User: The target is an Rrf2 family transcriptional regulator from Bacillota.

Target sequence: MLQEYFNGKGKIYSVTIMQFTMTTDYALRIVTYLSQKGDVVTTSQLSNELQIPMNYIPKIIKNLKNKKIIYAIEGVKGGYRLAKKPKSITLLDVILATETTMSFNKCLETNGTCSKNCQDSCAIRKILESLQNDMIHQLEKVTFSDLINKEFRDNI

Starting binder: GEERAALRIYREAARFGLPNAYRAARYYEKALRARSPRERRRYLRRARRYARKESRENNFFLAWLALREGYRELFIAFLSNYLLN

Structure prediction before any mutation:
């Protein structure tokens, strides 16, 4: 999210931060919920408990199944559950299941266009690449076991 | 420890013009400088009240600030609150 901020003396420059798509946000919530429950959860439970519209759930589930993060159980008591233990699922696993790229900047994705018109911004591109790589590295270290551990949650 | 890390995160957030973060940082600072346990507890309650208000609105942003500043446990806490609340 890019925002302009003031420090009381002048304008603070905009800051580029990571922003997830709605699909990724919902996927993170679903995997977190499944990690907490440790059991089979129905589509209706996911929609009601997480406030996810029913019509979004099939796509999210497909993405998570394709990466073997969840699997479906058929039948009257069917639903979805984790295919791996929460300690074996990282934030990056879920993000990559639902995002096409981790890039902060279109310049990092596009060939030729930015290289012609962005030579003066090569230092900015390198800074953004470094931030992107650091973020990916950190997302690989955080598991859904960490996220559901109540030991770290308080009013900070 | 925990109060010093919180102070650093909310002080950084205040640089982005977030008024609840500014107030939380001010009260965390006062708590760290308090001369009595009773005074410190009073300032901590105020600091945490403003911190909760900021985090309800900006848990995602605060998570990324914590990660950038190297506070992975705070990153997990903020992100957990975002995802679970």
């Amino acid at each position: 999210m890019l925002q302009e901020y003031f420090n009381g003396k002048g304008k603070i420059y905009s800051v580029t931060i990571m922003q997830f798509t709605m699909t990724t946000d919902y996927a993170l919530r679903i995997v977190t919920y499944l990690s907490q429950k440790g059991d089979v959860v129905t589509t209706s439970q996911l929609s009601n408990e997480l406030q996810i519209p029913m019509n979004y759930i099939p796509k999210i589930i497909k993405n998570l199944k394709n990466k073997k993060i969840i699997y479906a159980i058929e039948g009257v008591k069917g639903g979805y559950r984790l295919a791996k233990k929460p300690k074996s699922i990282t934030l990056l696993d879920v993000i990559l299941a639902t995002e096409t790229t981790m890039s902060f900047n279109k310049c990092l994705e596009t060939n030729g266009t930015c290289s012609k018109n962005c030579q003066d911004s090569c230092a900015i591109r390198k800074i953004l690449e470094s931030l992107q790589n650091d973020m990916i590295h950190q997302l690989e270290k955080v598991t859904f076991s960490d996220l559901i551990n109540k030991e770290f949650r308080d009013n900070i | 420890g925990e109060e010093r890390a919180a102070l650093r995160i909310y002080r950084e957030a205040a640089r982005f013009g977030l008024p609840n973060a500014y107030r939380a940082a001010r009260y965390y600072e006062k708590a760290l400088r308090a001369r009595s346990p009773r005074e410190r507890r009073r300032y901590l309650r105020r600091a945490r009240r403003y911190a909760r208000k900021e985090s309800r609105e900006n848990n995602f942003f605060l998570a990324w600030l914590a990660l950038r500043e190297g506070y992975r446990e705070l990153f997990i806490a903020f992100l957990s609150n975002y995802l679970l609340n």

Expert: All structures and changes in binding described here come from computation, not from measurement.

User: The first trial makes R68Q in binder helix 4 and A77G in helix 5. R68 has no stable target contact, and A77 rests against target I156. What happens?

Expert: The pair is predicted to strengthen binding and becomes the reference. Q68 makes no stable contact either, and G77 only grazes target F152, R153 and I156. Elsewhere, binder W64 reaches target I17 and binder N81 meets target R153. The helices may settle more closely, but neither substitution can be credited alone.

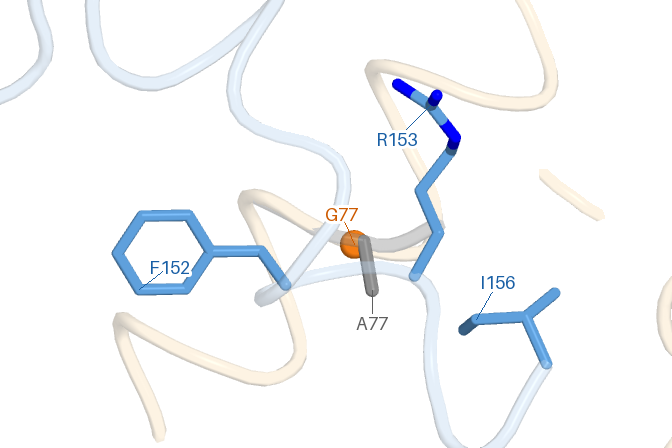
A77G is shown near target F152, R153 and I156, with the old side chain in gray, the new in orange and target residues in blue. Only one of the repeated predictions is pictured each time, with dashes for its possible hydrogen bonds; a bond that most other predictions lack is treated as absent in the text.

User: What about Y10F in helix 1 with E73D in helix 5? Y10 has no lasting target contact, while E73 lies against target F152.

Expert: Predicted binding is essentially unchanged, so the reference stays. F10 makes no contact, and the shorter D73 still reaches F152. Binder R72 trades its packing against target K141 and V142 for a hydrogen bond to the K141 backbone and a salt bridge with target D146, perhaps an even exchange.

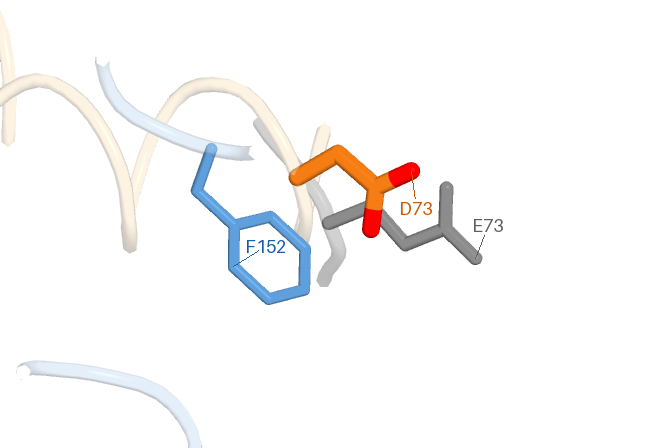
E73D is shown beside target F152.

User: Next come G77A and L79M, both in helix 5. G77 skims target F152, R153 and I156, and L79 contacts target L91 and L147.

Expert: These are predicted to leave binding about the same, and neither is kept. A77 sits against F152 and I156, while M79 holds L147 but lets go of L91. Binder S80 adds a hydrogen bond to the L147 backbone. The gains and the loss may cancel.

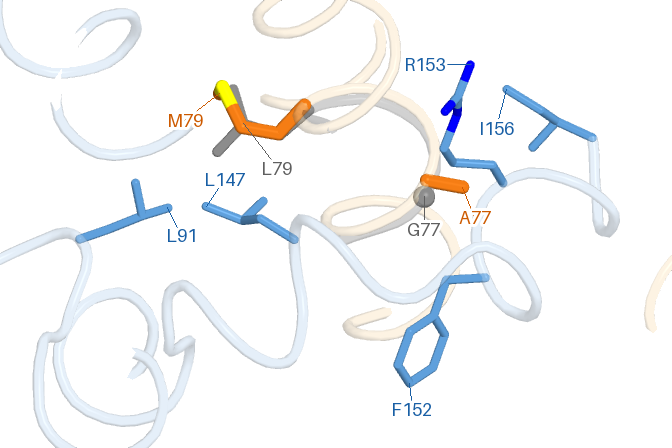
G77A and L79M are shown with target L91, L147, F152, R153 and I156.

User: How does L67Q fare? In helix 4, L67 leans on target Q138.

Expert: It is predicted to weaken binding greatly and is dropped. The complex has no reliable placement, so the new contacts are unknown. Leucine may cover the nonpolar stretch of the Q138 side chain, where a polar amide would be costly to bury.

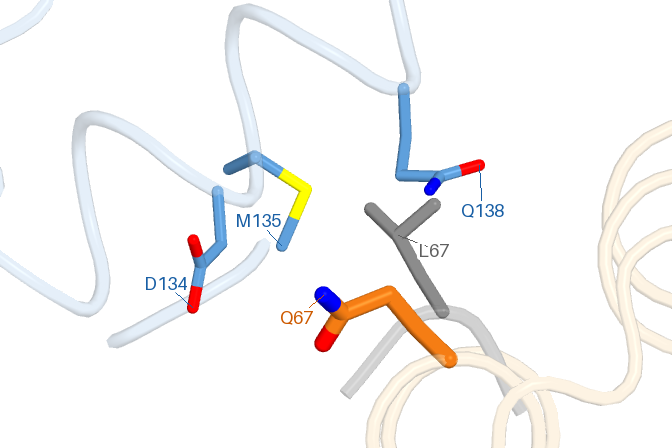
L67Q is shown near target D134, M135 and Q138.

User: And S55W? This loop serine has no regular contact with the target.

Expert: The substitution is predicted to weaken binding, so the reference stands. W55 reaches target F152, but the binder shifts. Despite new contacts, including a salt bridge from binder E73 to target K150, binder W64 leaves target I17 and E73 leaves F152. The bulky ring seems to gain its contact at the expense of the existing fit.

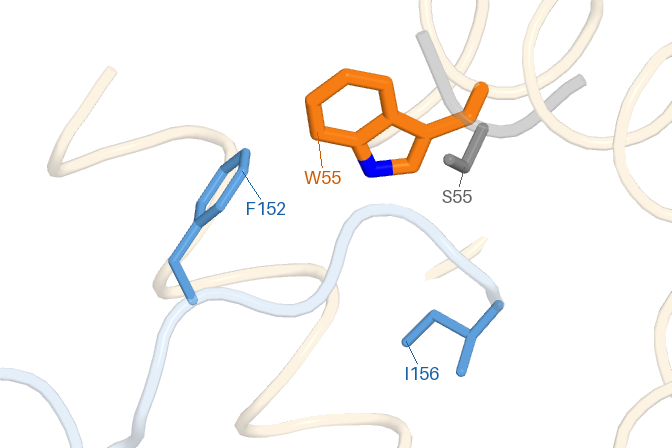
S55W is shown with target F152 and I156.

User: Suppose that serine takes S55M, together with R72Y in helix 5. R72 touches target K141 and V142, with its positive charge close to that of K141.

Expert: Weaker binding is predicted, and the pair is set aside. M55 brushes target R153 and I156, and Y72 lies against target Q138. The binder moves again, and its W64, L67 and E73 lose target M135, Q138 and F152, respectively. Both larger residues at position 55 come with a shift, which suggests a small one fits better, though R72Y may contribute here.

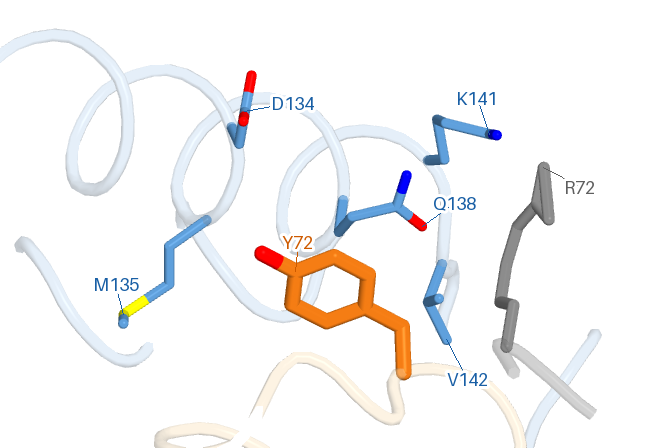
R72Y is shown among target D134, M135, Q138, K141 and V142.

User: What does I76L do? In helix 5, I76 nestles among target V142, D146, L147 and F152.

Expert: It is predicted to weaken binding sharply and is not kept. L76 retains the other neighbors but loses L147, while binder R72 leaves target K141 and V142 for a salt bridge with D146. Leucine has the same volume as isoleucine but branches farther from the backbone, so this pocket probably selects for shape.

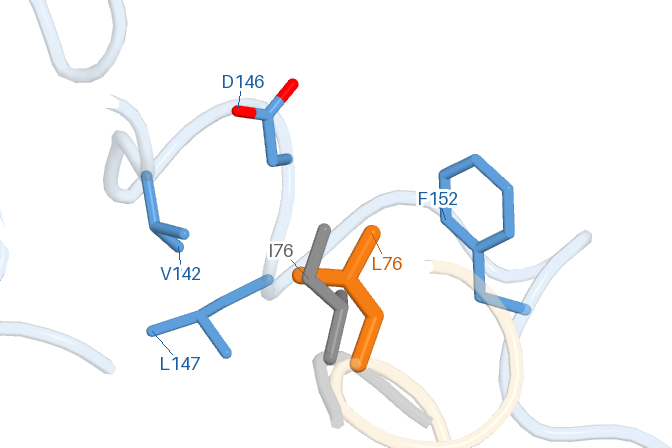
I76L is shown with target V142, D146, L147 and F152.

User: Now take W64F in helix 4 and G77S in helix 5. W64 contacts target I17, M18 and M135, and G77 lightly touches target F152, R153 and I156.

Expert: A large loss of binding is predicted, with no trustworthy arrangement of the complex, and both are discarded. Phenylalanine may underfill the hydrophobic space that tryptophan spans, or serine may bring a hydroxyl into a tight spot. The trial cannot separate these possibilities.

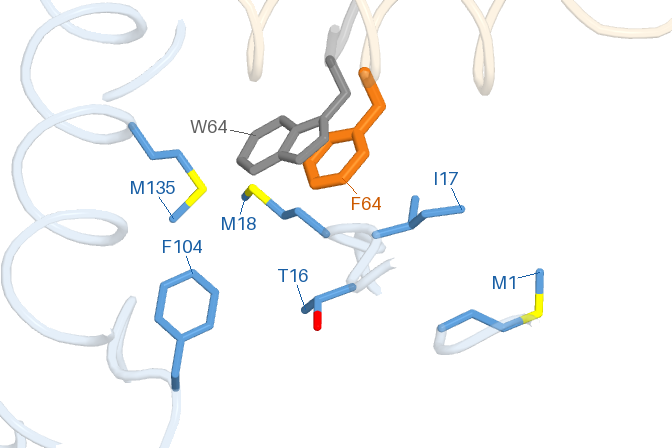
W64F is shown near target M1, T16, I17, M18, F104 and M135.

User: What about E12L in helix 1, where E12 has no stable target contact?

Expert: This is predicted to strengthen binding and gives the new reference. L12 lies against target Y13. Binder R15 also gains target Y5, and binder F16 gains target E4 and Y13. A nonpolar side chain likely suits the tyrosine ring better than a carboxylate does, helping helix 1 settle onto the target's strands.

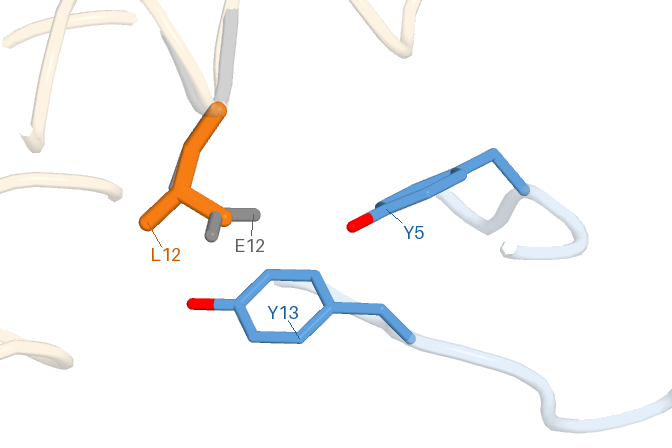
E12L is shown with target Y5 and Y13, the old binder superimposed on the new pose.

User: The next trial combines E73D and L79M in helix 5. E73 touches target F152, and L79 touches target L91 and L147.

Expert: Together they are predicted to strengthen binding, and both join the reference. D73 keeps F152, and M79 keeps only L147. Binder Y28 and R72 gain hydrogen bonds to the backbones of target I156 and K141, respectively, and R72's charge moves away from K141's, although binder R56 nears the like-charged target R29. Each substitution appeared earlier in a neutral pair, so the benefit may depend on their combination or on L12. Their own contacts do not explain it.

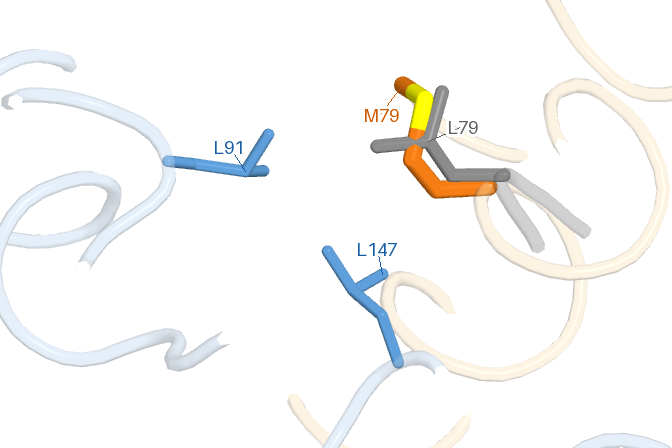
L79M is shown with target L91 and L147.

User: How about E69D in helix 4 with Y82F in helix 5? E69 hydrogen bonds to target Y13, and Y82 both rests on target D25 and hydrogen bonds to it.

Expert: The pair is predicted to weaken binding severely and is rejected. The binder's position is too uncertain to read contacts. Phenylalanine lacks the hydroxyl that bonds to D25, and aspartate may fall short of Y13. Either change could be responsible.

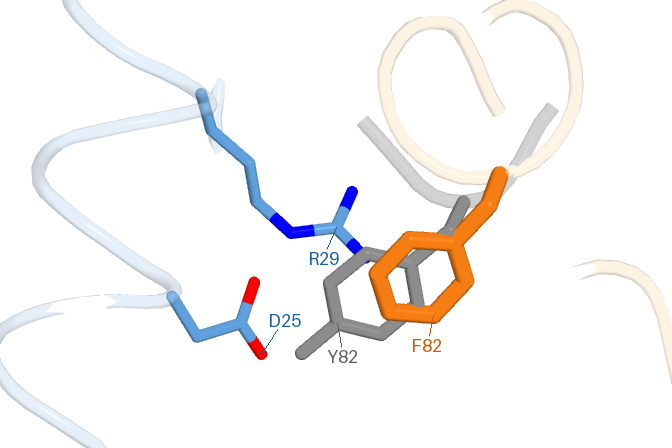
Y82F is shown near target D25 and R29.

User: And F60N with F61A, in helix 4? F60 covers target I17 and F20, while F61 covers target Q3, V15 and I17.

Expert: Binding is predicted to weaken greatly, so both phenylalanines stay. N60 only grazes target M18 and Q19, and A61 hardly reaches I17. Binder W64 gains a hydrogen bond to the M18 backbone, but binder F16 loses target Y13. Removing both rings probably leaves a largely hydrophobic surface poorly covered.

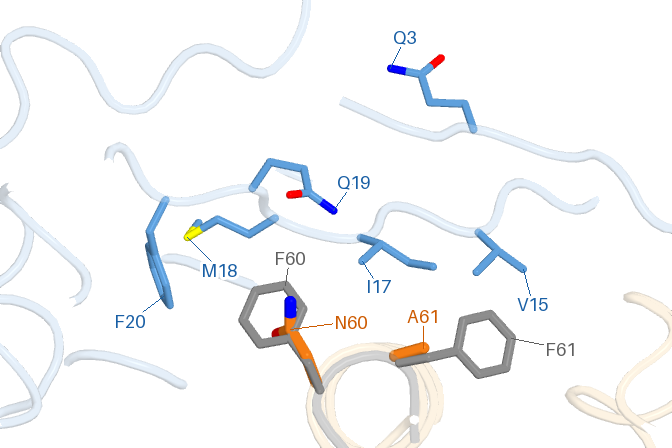
F60N and F61A are shown with target Q3, V15, I17, M18, Q19 and F20.

User: What follows from L67F in helix 4 and I76V in helix 5? L67 meets target Q138, and I76 meets target V142, D146, L147 and F152.

Expert: They are predicted to weaken binding and are not carried forward. F67 spreads over target M135, Q138 and L139, and V76 keeps isoleucine's neighbors, but binder W64 loses L139. The new ring may crowd the tryptophan, or valine may fill its pocket less fully. A wider set of contacts need not mean a better fit.

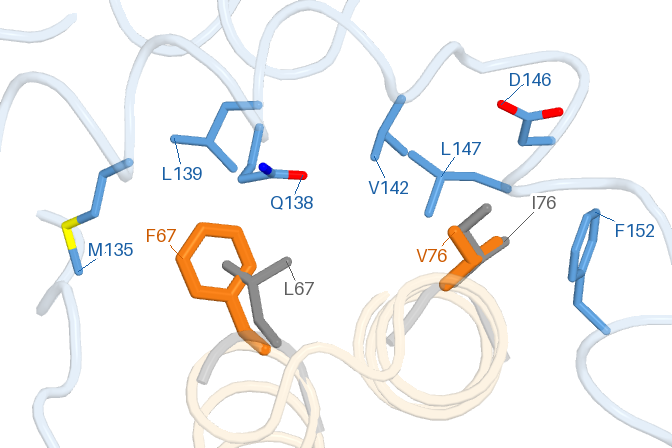
I76V and L67F are shown with target M135, Q138, L139, V142, D146, L147 and F152.

User: Consider R48L in helix 3 with F78E in helix 5. R48 lies along target N155, and F78 against target I156.

Expert: This pair is predicted to weaken binding substantially, leaving the reference as it is. L48 contacts I156, but E78 has no stable target contact. Binder Y28 loses its bond to the I156 backbone, and binder L83 loses target L147. A charge is probably a poor replacement for a ring beside isoleucine, though R48L may share the cost.

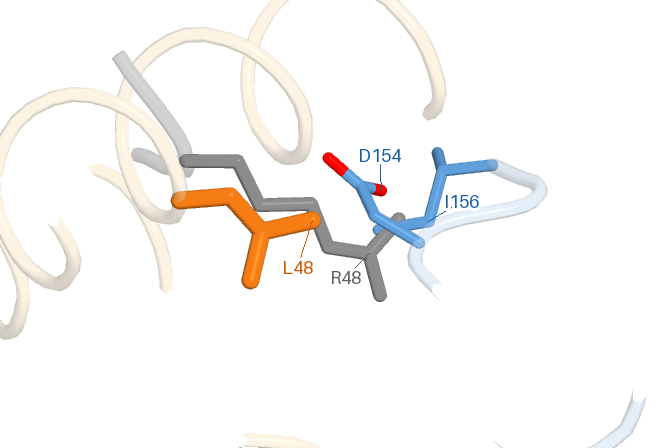
R48L is shown with target D154 and I156, the old binder superimposed on the new pose.

User: What if F78E comes with L83I, also in helix 5? F78 touches target I156, and L83 touches target L28 and L147.

Expert: Much weaker binding is predicted, without a dependable pose, and neither is kept. F78E features in both of these losses, which casts suspicion on it, but it is never tested alone. Isoleucine's branching could also disturb the helix or the fit at position 83.

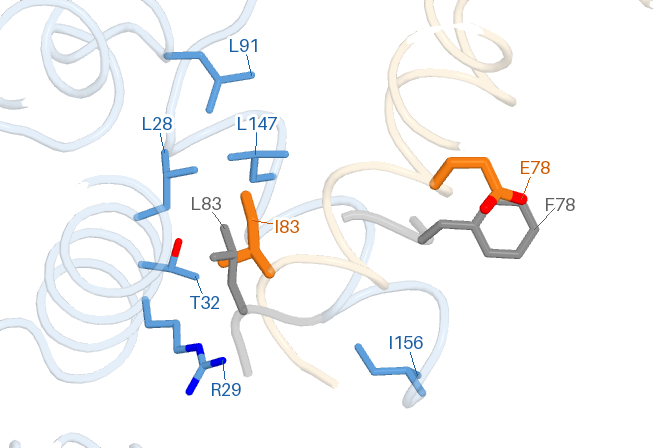
L83I and F78E are shown near target L28, R29, T32, L91, L147 and I156.

User: Which design is best overall?

Expert: It is the reference carrying E12L, R68Q, E73D, A77G and L79M. It is predicted to bind far more strongly than the starting binder, and its interface is modelled with confidence.

Final binder: GEERAALRIYRLAARFGLPNAYRAARYYEKALRARSPRERRRYLRRARRYARKESRENNFFLAWLALQEGYRDLFIGFMSNYLLN

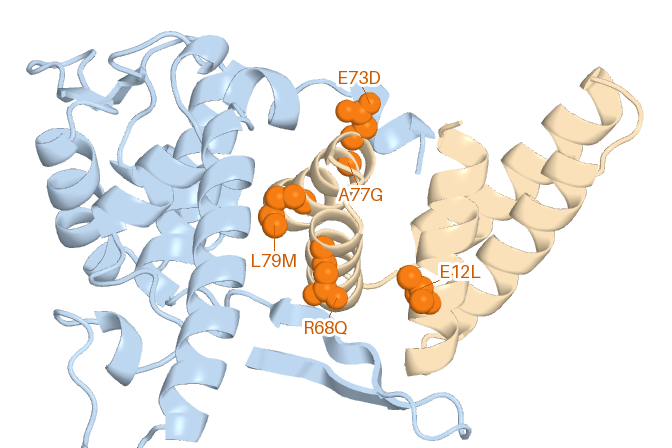
The whole final complex is shown with the target in pale blue, the binder in pale orange and side chains that differ from the start as orange spheres.

User: What does this target want from a binder?

Expert: The predictions favor broad hydrophobic coverage with closely matched shapes. On binder helix 4, they favor large aromatics, F60, F61 and W64, over target V15, I17, M18, F20, M135 and L139, with leucine at 67 against target Q138. On helix 1, nonpolar L12 and F16 cover target Y13 and its neighboring strand.

On helix 5, they favor isoleucine at 76, between target V142 and L147. The best design surrounds it with hydrophobic F75, M79 and L83 against target L91, L147 and L28, respectively, and keeps F78 against target I156 and a small residue at 77.

Polar links complete the modelled interface, though none is tested in isolation. Binder Q68 now hydrogen bonds to target Y13 and the backbone of S14 and T16. Binder E69 bonds to target Y13, binder Y82 to target D25, and binder R72 pairs with target D146.

The predictions argue against glutamine at 67, leucine at 76 and bulk at 55. With less certainty, since these changes come in pairs, they also disfavor shrinking the helix 4 aromatics, placing a charge at 78, and shortening E69 while removing the Y82 hydroxyl.